Side-chain changes in a minibinder against a Bradyrhizobium chemotaxis protein

The surface covered by the binder was a long, largely hydrophobic strip formed by neighbouring helices of a methyl-accepting chemotaxis protein from Bradyrhizobium, with polar and charged side chains along its border. The binder was an 87-residue helical minibinder. All structures and binding outcomes described here were computed predictions rather than measurements.

Target sequence: MGPQVEKSANMAYEAVRKVELSDERMASLAMAADRVDNVVELIVAITRQINLLALNATIEAARAGEFGKGFAIVTQEVKALATQTAQATVEIRPGSNK

Starting binder sequence: PSREVRVSLEIVRITRRAIDRAARLAPDSAEEVAALRARWERIAARQDAVAESGEDDDEEAMRIFVELLGILREILKILGRELRRMQ

Modelled complex:
Amino acid sequence: MGPQVEKSANMAYEAVRKVELSDERMASLAMAADRVDNVVELIVAITRQINLLALNATIEAARAGEFGKGFAIVTQEVKALATQTAQATVEIRPGSNK
Amino acid sequence: PSREVRVSLEIVRITRRAIDRAARLAPDSAEEVAALRARWERIAARQDAVAESGEDDDEEAMRIFVELLGILREILKILGRELRRMQ
Repeated sequence: MGPQVEKSANMAYEAVRKVELSDERMASLAMAADRVDNVVELIVAITRQINLLALNATIEAARAGEFGKGFAIVTQEVKALATQTAQATVEIRPGSNK
Repeated sequence: PSREVRVSLEIVRITRRAIDRAARLAPDSAEEVAALRARWERIAARQDAVAESGEDDDEEAMRIFVELLGILREILKILGRELRRMQ
């Protein structure tokens, strides 16, 4: 009676523990995925707002010269950085980056 | 107000919102975000002075503009580092 029944009970206990650990890891992954989504959304929002500001400033910069050159250079670097950063998340998150 | 002053006011608001969101999304970078907020506060005071003067100081508005873009660039660097950490 003793040894074989006890070994089977221990195996069942360890299987339950493994399921519980897997559930905890899945919840942690879901929280991490949500945080990634929010960070990507903020990057996209910043890029969109800079694009709108660049459009307004580009019209004025064509008349002003110096303001437009400095603004365009910085704006292009920020847009490139935002694009590179957002693209780094494509492998983690299913779906298109648009 | 001139177009330059209007656009500098818009980027003041956009940058403040980006700082607030970055503080929530990147708590491990709280010291860096707090430094950006302090810089933003000083720049916002300069924008308020431009608006109160009644004169269109387009050169100061342009300087404010470039400085705030610099803050947004730093925010994007913080967020990019956070994304790489989560991968």

In the starting model, binder helix 1 followed the target helix that carried R35, L42, I46 and L53. Binder helix 3 lay beside it and also reached target F67, F71, V74 and V78. Each design was made from, and compared with, the best sequence up to that point, called the parent sequence.

1. Due to I11V+I75R, the predicted interaction was undermined. In the parent sequence, I11 on binder helix 1 rested against target L53, and I75 on helix 3 grazed target I46. The variant could not be placed reliably on the target. Valine may have fallen short of L53, or arginine may have brought a charge too near the hydrophobic strip.

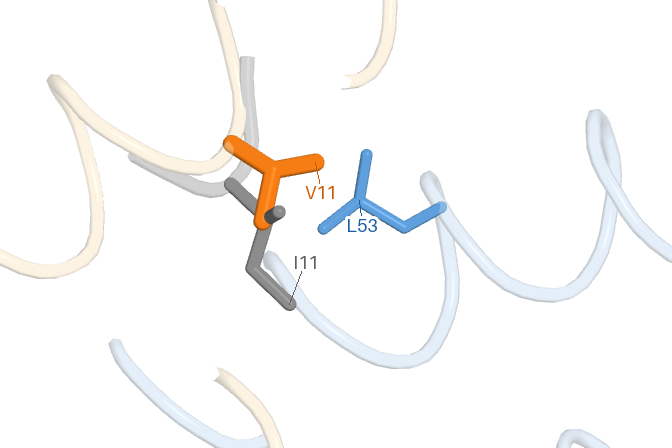
I11V beside target L53, with the variant laid onto the parent's pose, the old side chain in gray, the new one in orange and the target residue in blue. Dashes in these pictures mark polar contacts in a single prediction; the text follows the consensus of the predictions, so the two can differ.

2. The F65L+L69F variant was a weaker predicted binder than the parent sequence. Both helix 3 residues had leaned on target F71, and L69 also met target V74. Exchanging them preserved the composition but left no dependable binding mode, which suggested that the placement of bulk mattered here.

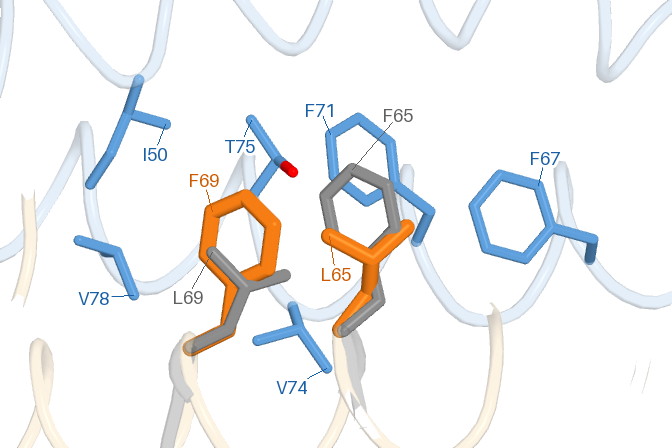
F65L+L69F laid onto the parent's pose, with target I50, F67, F71, V74, T75 and V78.

3. The thing to know about I14Y+L79K is that it weakened the modelled interaction. Binder I14 had touched target Q49, while binder L79 sat among target V39, L42 and I43. No convincing complex emerged. Burying lysine in that hydrophobic cluster seemed the likelier cost, although the tyrosine was never tested alone.

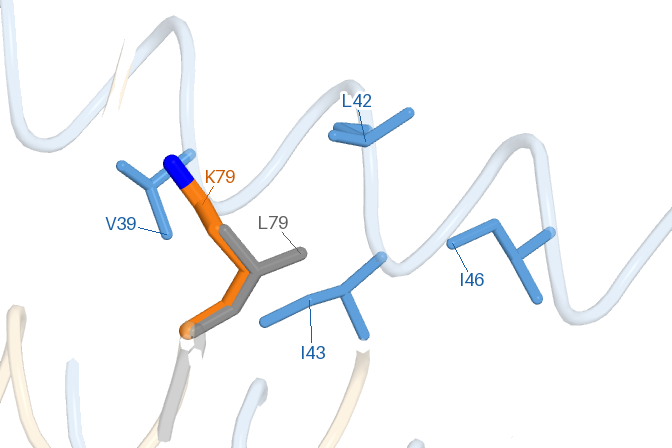
L79K superimposed on the parent's pose, among target V39, L42, I43 and I46.

4. With L25Y, the computed interaction suffered. This helix 1 leucine had fitted against target N38, V39 and L42, with a backbone hydrogen bond to target R35. The variant's position on the target was uncertain, perhaps because the long, rigid phenol could not fit where leucine had.

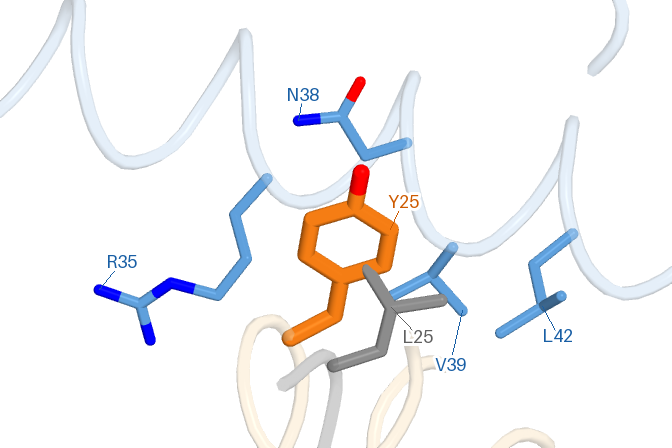
L25Y with target R35, N38, V39 and L42.

5. The E10F+G80Y variant was expected to bind more weakly than the parent sequence. Binder E10 had only brushed target L53, and G80 on helix 3 had no consistent partner. No reliable complex was obtained, and the old contacts did not explain why. Crowding from a ring in place of glycine was one possibility.

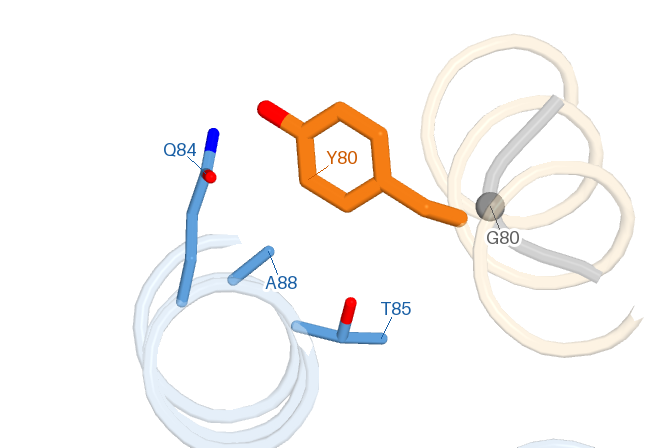
G80Y with target Q84, T85 and A88.

6. Taken together, I14F+L83A left predicted binding about where it was. On helix 1, F14 kept the contact with target Q49 and spread onto A45 and I46. On helix 3, A83 only skimmed the surface where leucine had engaged target V39, V40 and T89. Elsewhere, binder I75 settled against target I46, and binder L72 lost target I50. A gain at one site may have cancelled a loss at the other, and the pair was not kept.

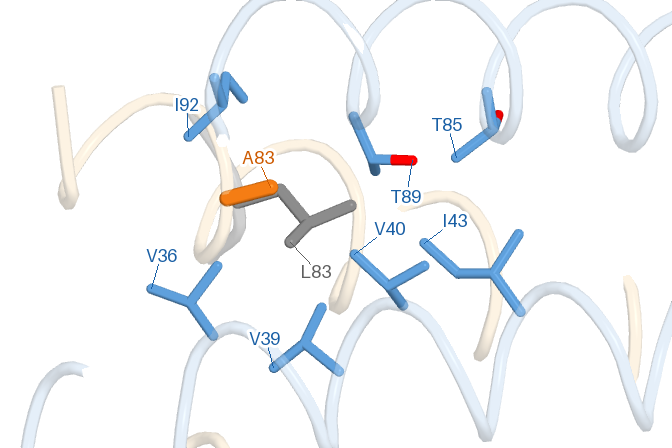
L83A with target V36, V39, V40, I43, T85, T89 and I92.

7. After A18Y+K77W, the modelled interaction was essentially undisturbed. Binder A18 had met only target I46, whereas Y18 also reached L42, A45 and Q49. Binder W77, like the lysine, hardly reached target L81. Binder I75 gained target I46 and binder R85 moved clear of the like-charged target R35, but binder L69 lost target V74. The broader contact brought no net benefit, so the parent sequence stayed.

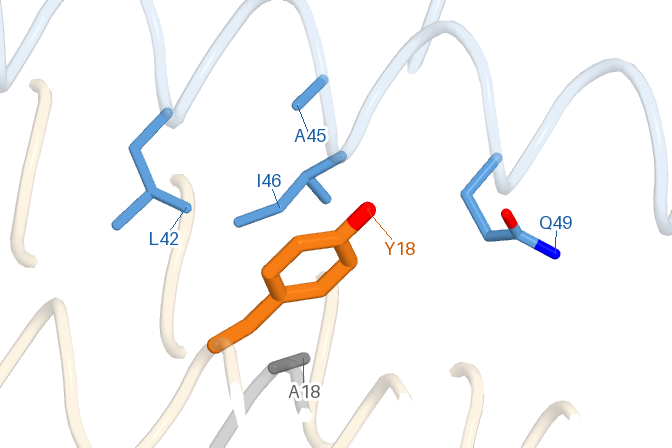
A18Y with target L42, A45, I46 and Q49.

8. The E4Q+I75R variant came out as a weaker predicted binder, with no trustworthy placement. Binder E4 had lain near target E60, so glutamine should, if anything, have eased a repulsion. Suspicion fell on the arginine beside hydrophobic target I46, shared with design 1, although neither design isolated it.

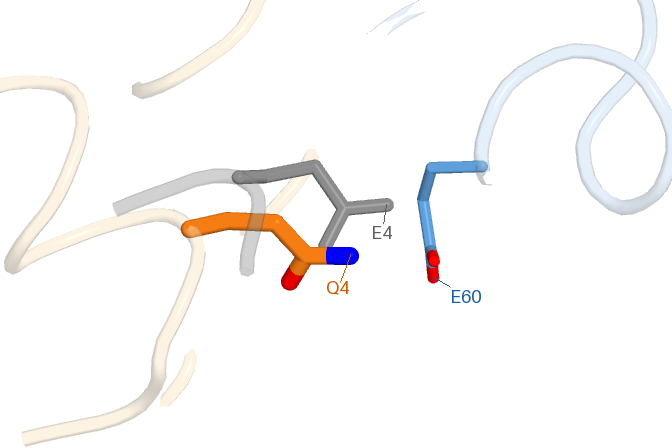
E4Q laid onto the parent's pose, near target E60.

9. On its own, L83F weakened the computed interaction. Leucine near the end of helix 3 had nestled against target V39, V40 and T89, and with phenylalanine the complex was no longer well defined. Since both residues are hydrophobic, the ring's size or flat shape was the probable difficulty.

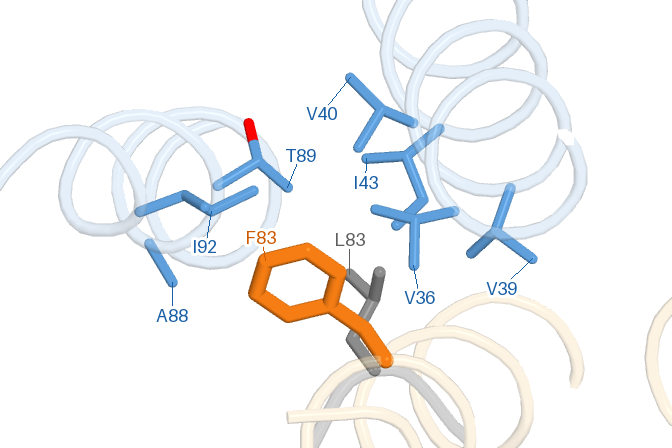
L83F with target V36, V39, V40, I43, A88, T89 and I92.

10. With L25V, predicted binding was little changed. The binder's valine retained target N38 and V39 but gave up L42 and the backbone hydrogen bond to R35. Set beside design 4, this suggested that the position tolerated a smaller aliphatic residue more readily than a large aromatic one. The mutation was not carried forward.

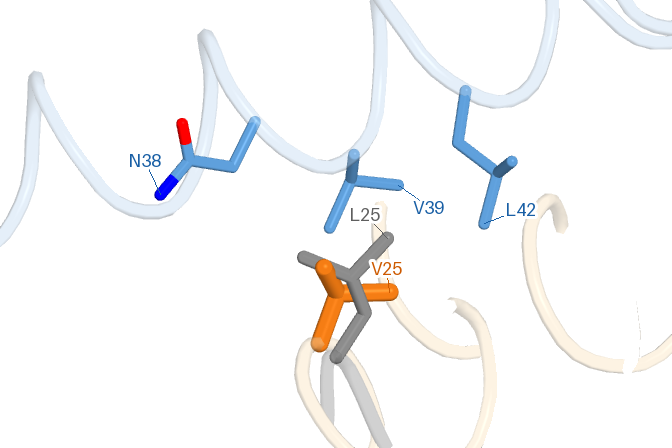
L25V with target N38, V39 and L42.

11. The I14Q+A18I variant was modelled as a poorer binder than the parent sequence. These residues, a turn apart on helix 1, had contacted target Q49 and I46 respectively, and their replacements gave no credible arrangement. Glutamine may have removed useful hydrophobic surface, or the β-branched isoleucine may have fitted badly where tyrosine had been tolerated.

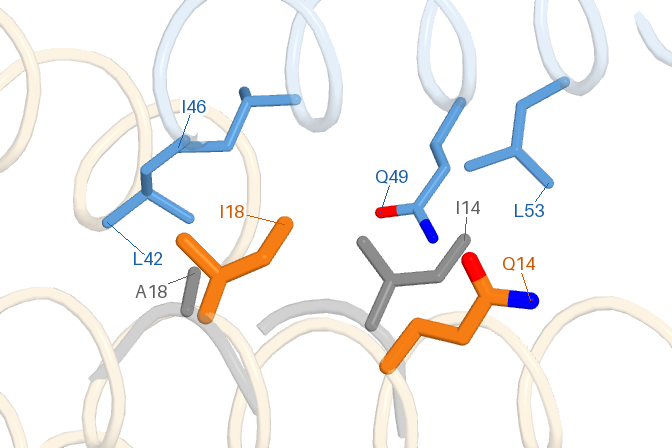
I14Q+A18I overlaid on the parent's pose, with target L42, I46, Q49 and L53.

12. The point about E82D is that it weakened the predicted interaction. E82 on binder helix 3 had formed a salt bridge with target R35. Aspartate carries the same charge on a side chain shorter by a methylene, so inadequate reach was a plausible cause, though the variant's placement was too uncertain to show it.

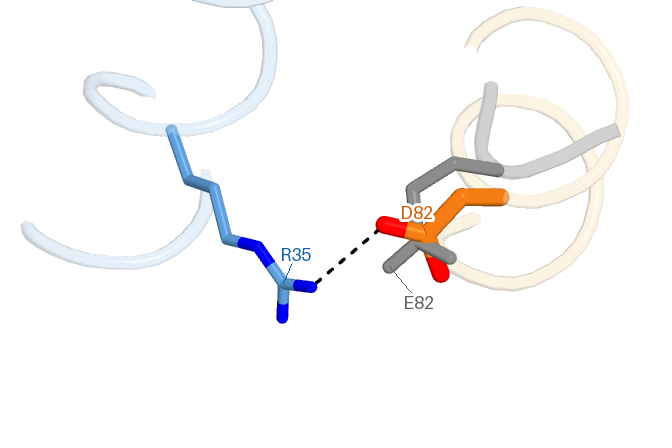
E82D with target R35.

13. Due to L83S+Q87W, the modelled interaction was undermined. Binder L83 had covered target V39, V40 and T89, while the terminal Q87 lay against target I92. The variant found no clear seat on the target. A small, polar serine probably left that patch poorly covered, but the tryptophan could also have contributed.

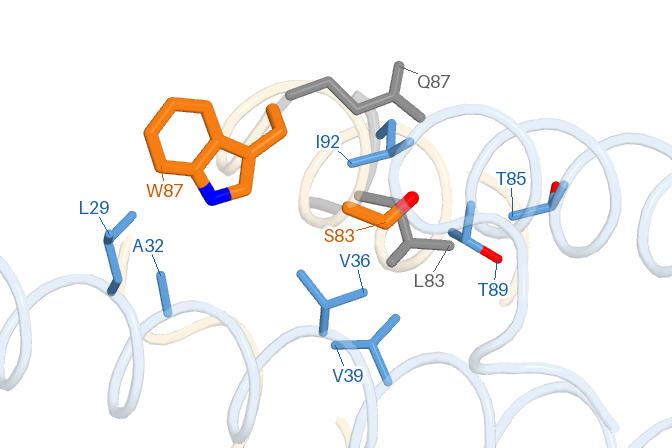
L83S+Q87W with target L29, A32, V36, V39, T85, T89 and I92.

14. The R3N+L83Y variant was predicted to bind less well than the parent sequence, and its docking was unresolved. Asparagine could not reproduce the salt bridge from binder R3 to target E60. At the opposite end of the interface, tyrosine put a ring into the leucine site by target V39 and T89, where phenylalanine had already fared poorly. Either change might have been enough.

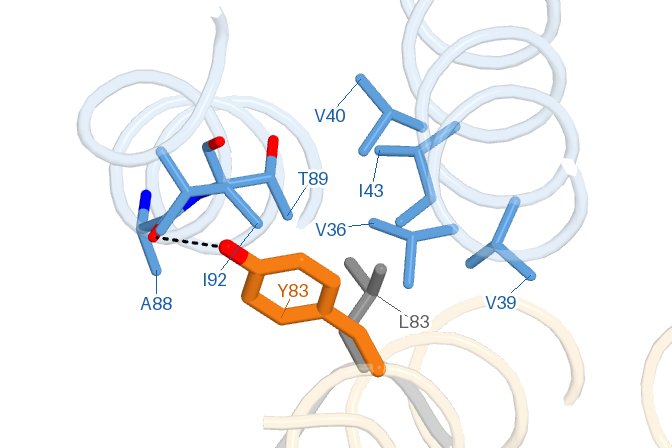
L83Y with target V36, V39, V40, I43, A88, T89 and I92.

15. On its own, I14F greatly strengthened the predicted interaction. Where the binder's isoleucine had met only target Q49, the ring extended across A45, I46 and Q49, presumably burying enough hydrophobic surface to outweigh the lost contact between binder L72 and target I50. Design 6 differed from this one only by L83A, so the alanine had evidently cancelled the benefit there. The I14F variant became the parent sequence.

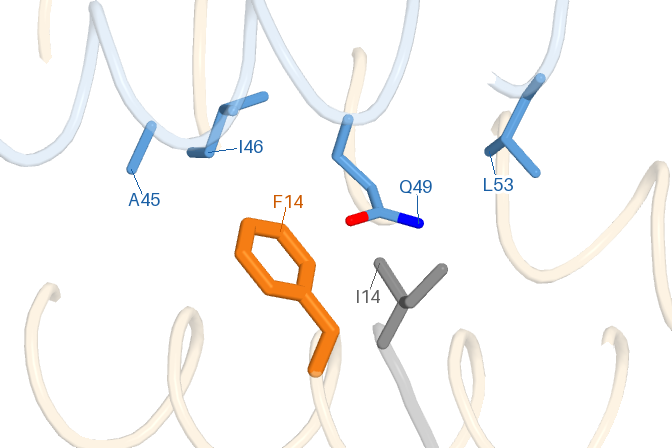
I14F with target A45, I46, Q49 and L53.

16. With V66F+L72F, the computed interaction was reinforced. On helix 3 of the new parent sequence, V66 had touched target V74, and L72 target I46. F66 now reached target F67, G70, F71 and V74, while F72 spanned target I46, Q49, I50 and L53. Binder M62 gained target A57 and E60, although binder D58 came near the like-charged E60 and binder R73, L83 and M86 lost some packing. The rings probably filled space between the helices, but their shares could not be separated. Both were carried forward.

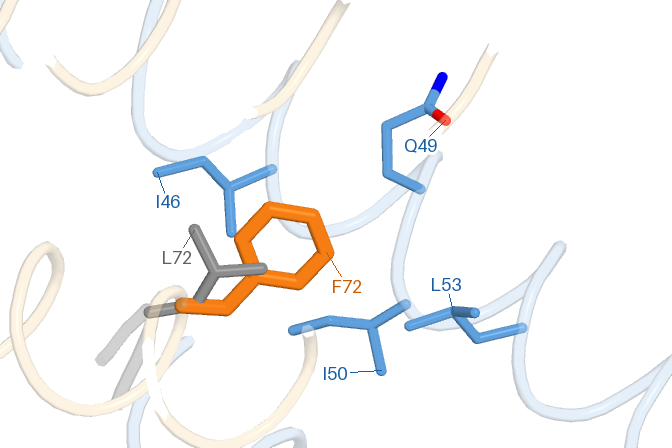
L72F with target I46, Q49, I50 and L53.

17. The E4T+F65Q variant was a stronger predicted binder than the parent sequence. Binder F65 had lain against target L53, N56 and F71, and glutamine kept L53 and F71 while hydrogen bonding to N56. Binder E4 had been in marginal contact with target E60, whereas T4 had no regular partner. Binder D58 also left the vicinity of E60, binder M62 traded target A57 for N56, and binder L69 lost target I50. The hydrogen bond, reduced repulsion or both could have explained the gain, and both mutations were kept.

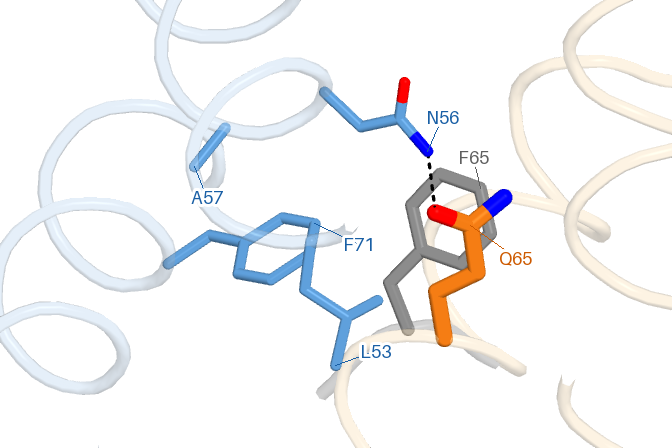
F65Q with target L53, N56, A57 and F71.

The best sequence overall was design 17, which carried E4T+I14F+F65Q+V66F+L72F. It was predicted to bind far better than the start, through a confidently modelled interface.

Final binder sequence: PSRTVRVSLEIVRFTRRAIDRAARLAPDSAEEVAALRARWERIAARQDAVAESGEDDDEEAMRIQFELLGIFREILKILGRELRRMQ

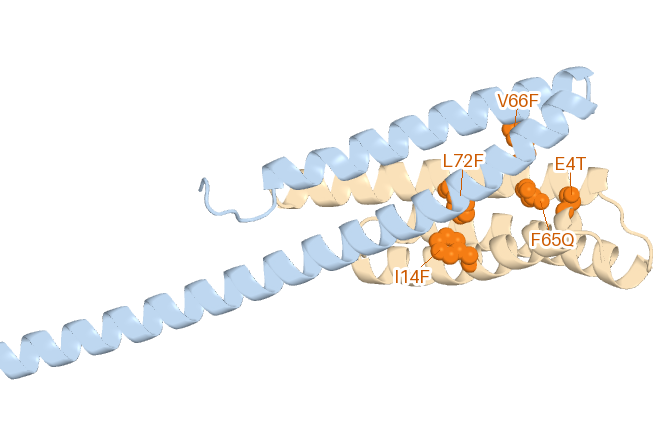
The whole final complex, with the target in pale blue, the binder in pale orange and the side chains that differ from the start as orange spheres.

Against this target, the predictions favored a hydrophobic face with aromatic rings at particular positions. The clearest case was binder F14 over target A45, I46 and Q49. Binder F66 and F72 were favored as a pair, the first against target F67, F71 and V74 and the second against I46, Q49 and L53. Aliphatic binder residues I11, L25, M62, L69, I75, L76, L79 and L83 covered most of the remaining strip. Leucine suited position 83 better than alanine or phenylalanine, while position 25 accepted leucine or valine.

Along the border, the predictions favored polar side chains able to reach a partner. In the final model, binder E82 paired with target R35 and binder R21 with target E41, while binder Q65 and R3 hydrogen bonded to target N56, and position 4 was uncharged. The changes to avoid were tyrosine at binder position 25, an aromatic or very small residue at 83, and a shorter acid at 82. On the less direct evidence of paired mutations, the predictions also disfavored positive charge at binder positions 75 and 79, which faced the target's hydrophobic strip.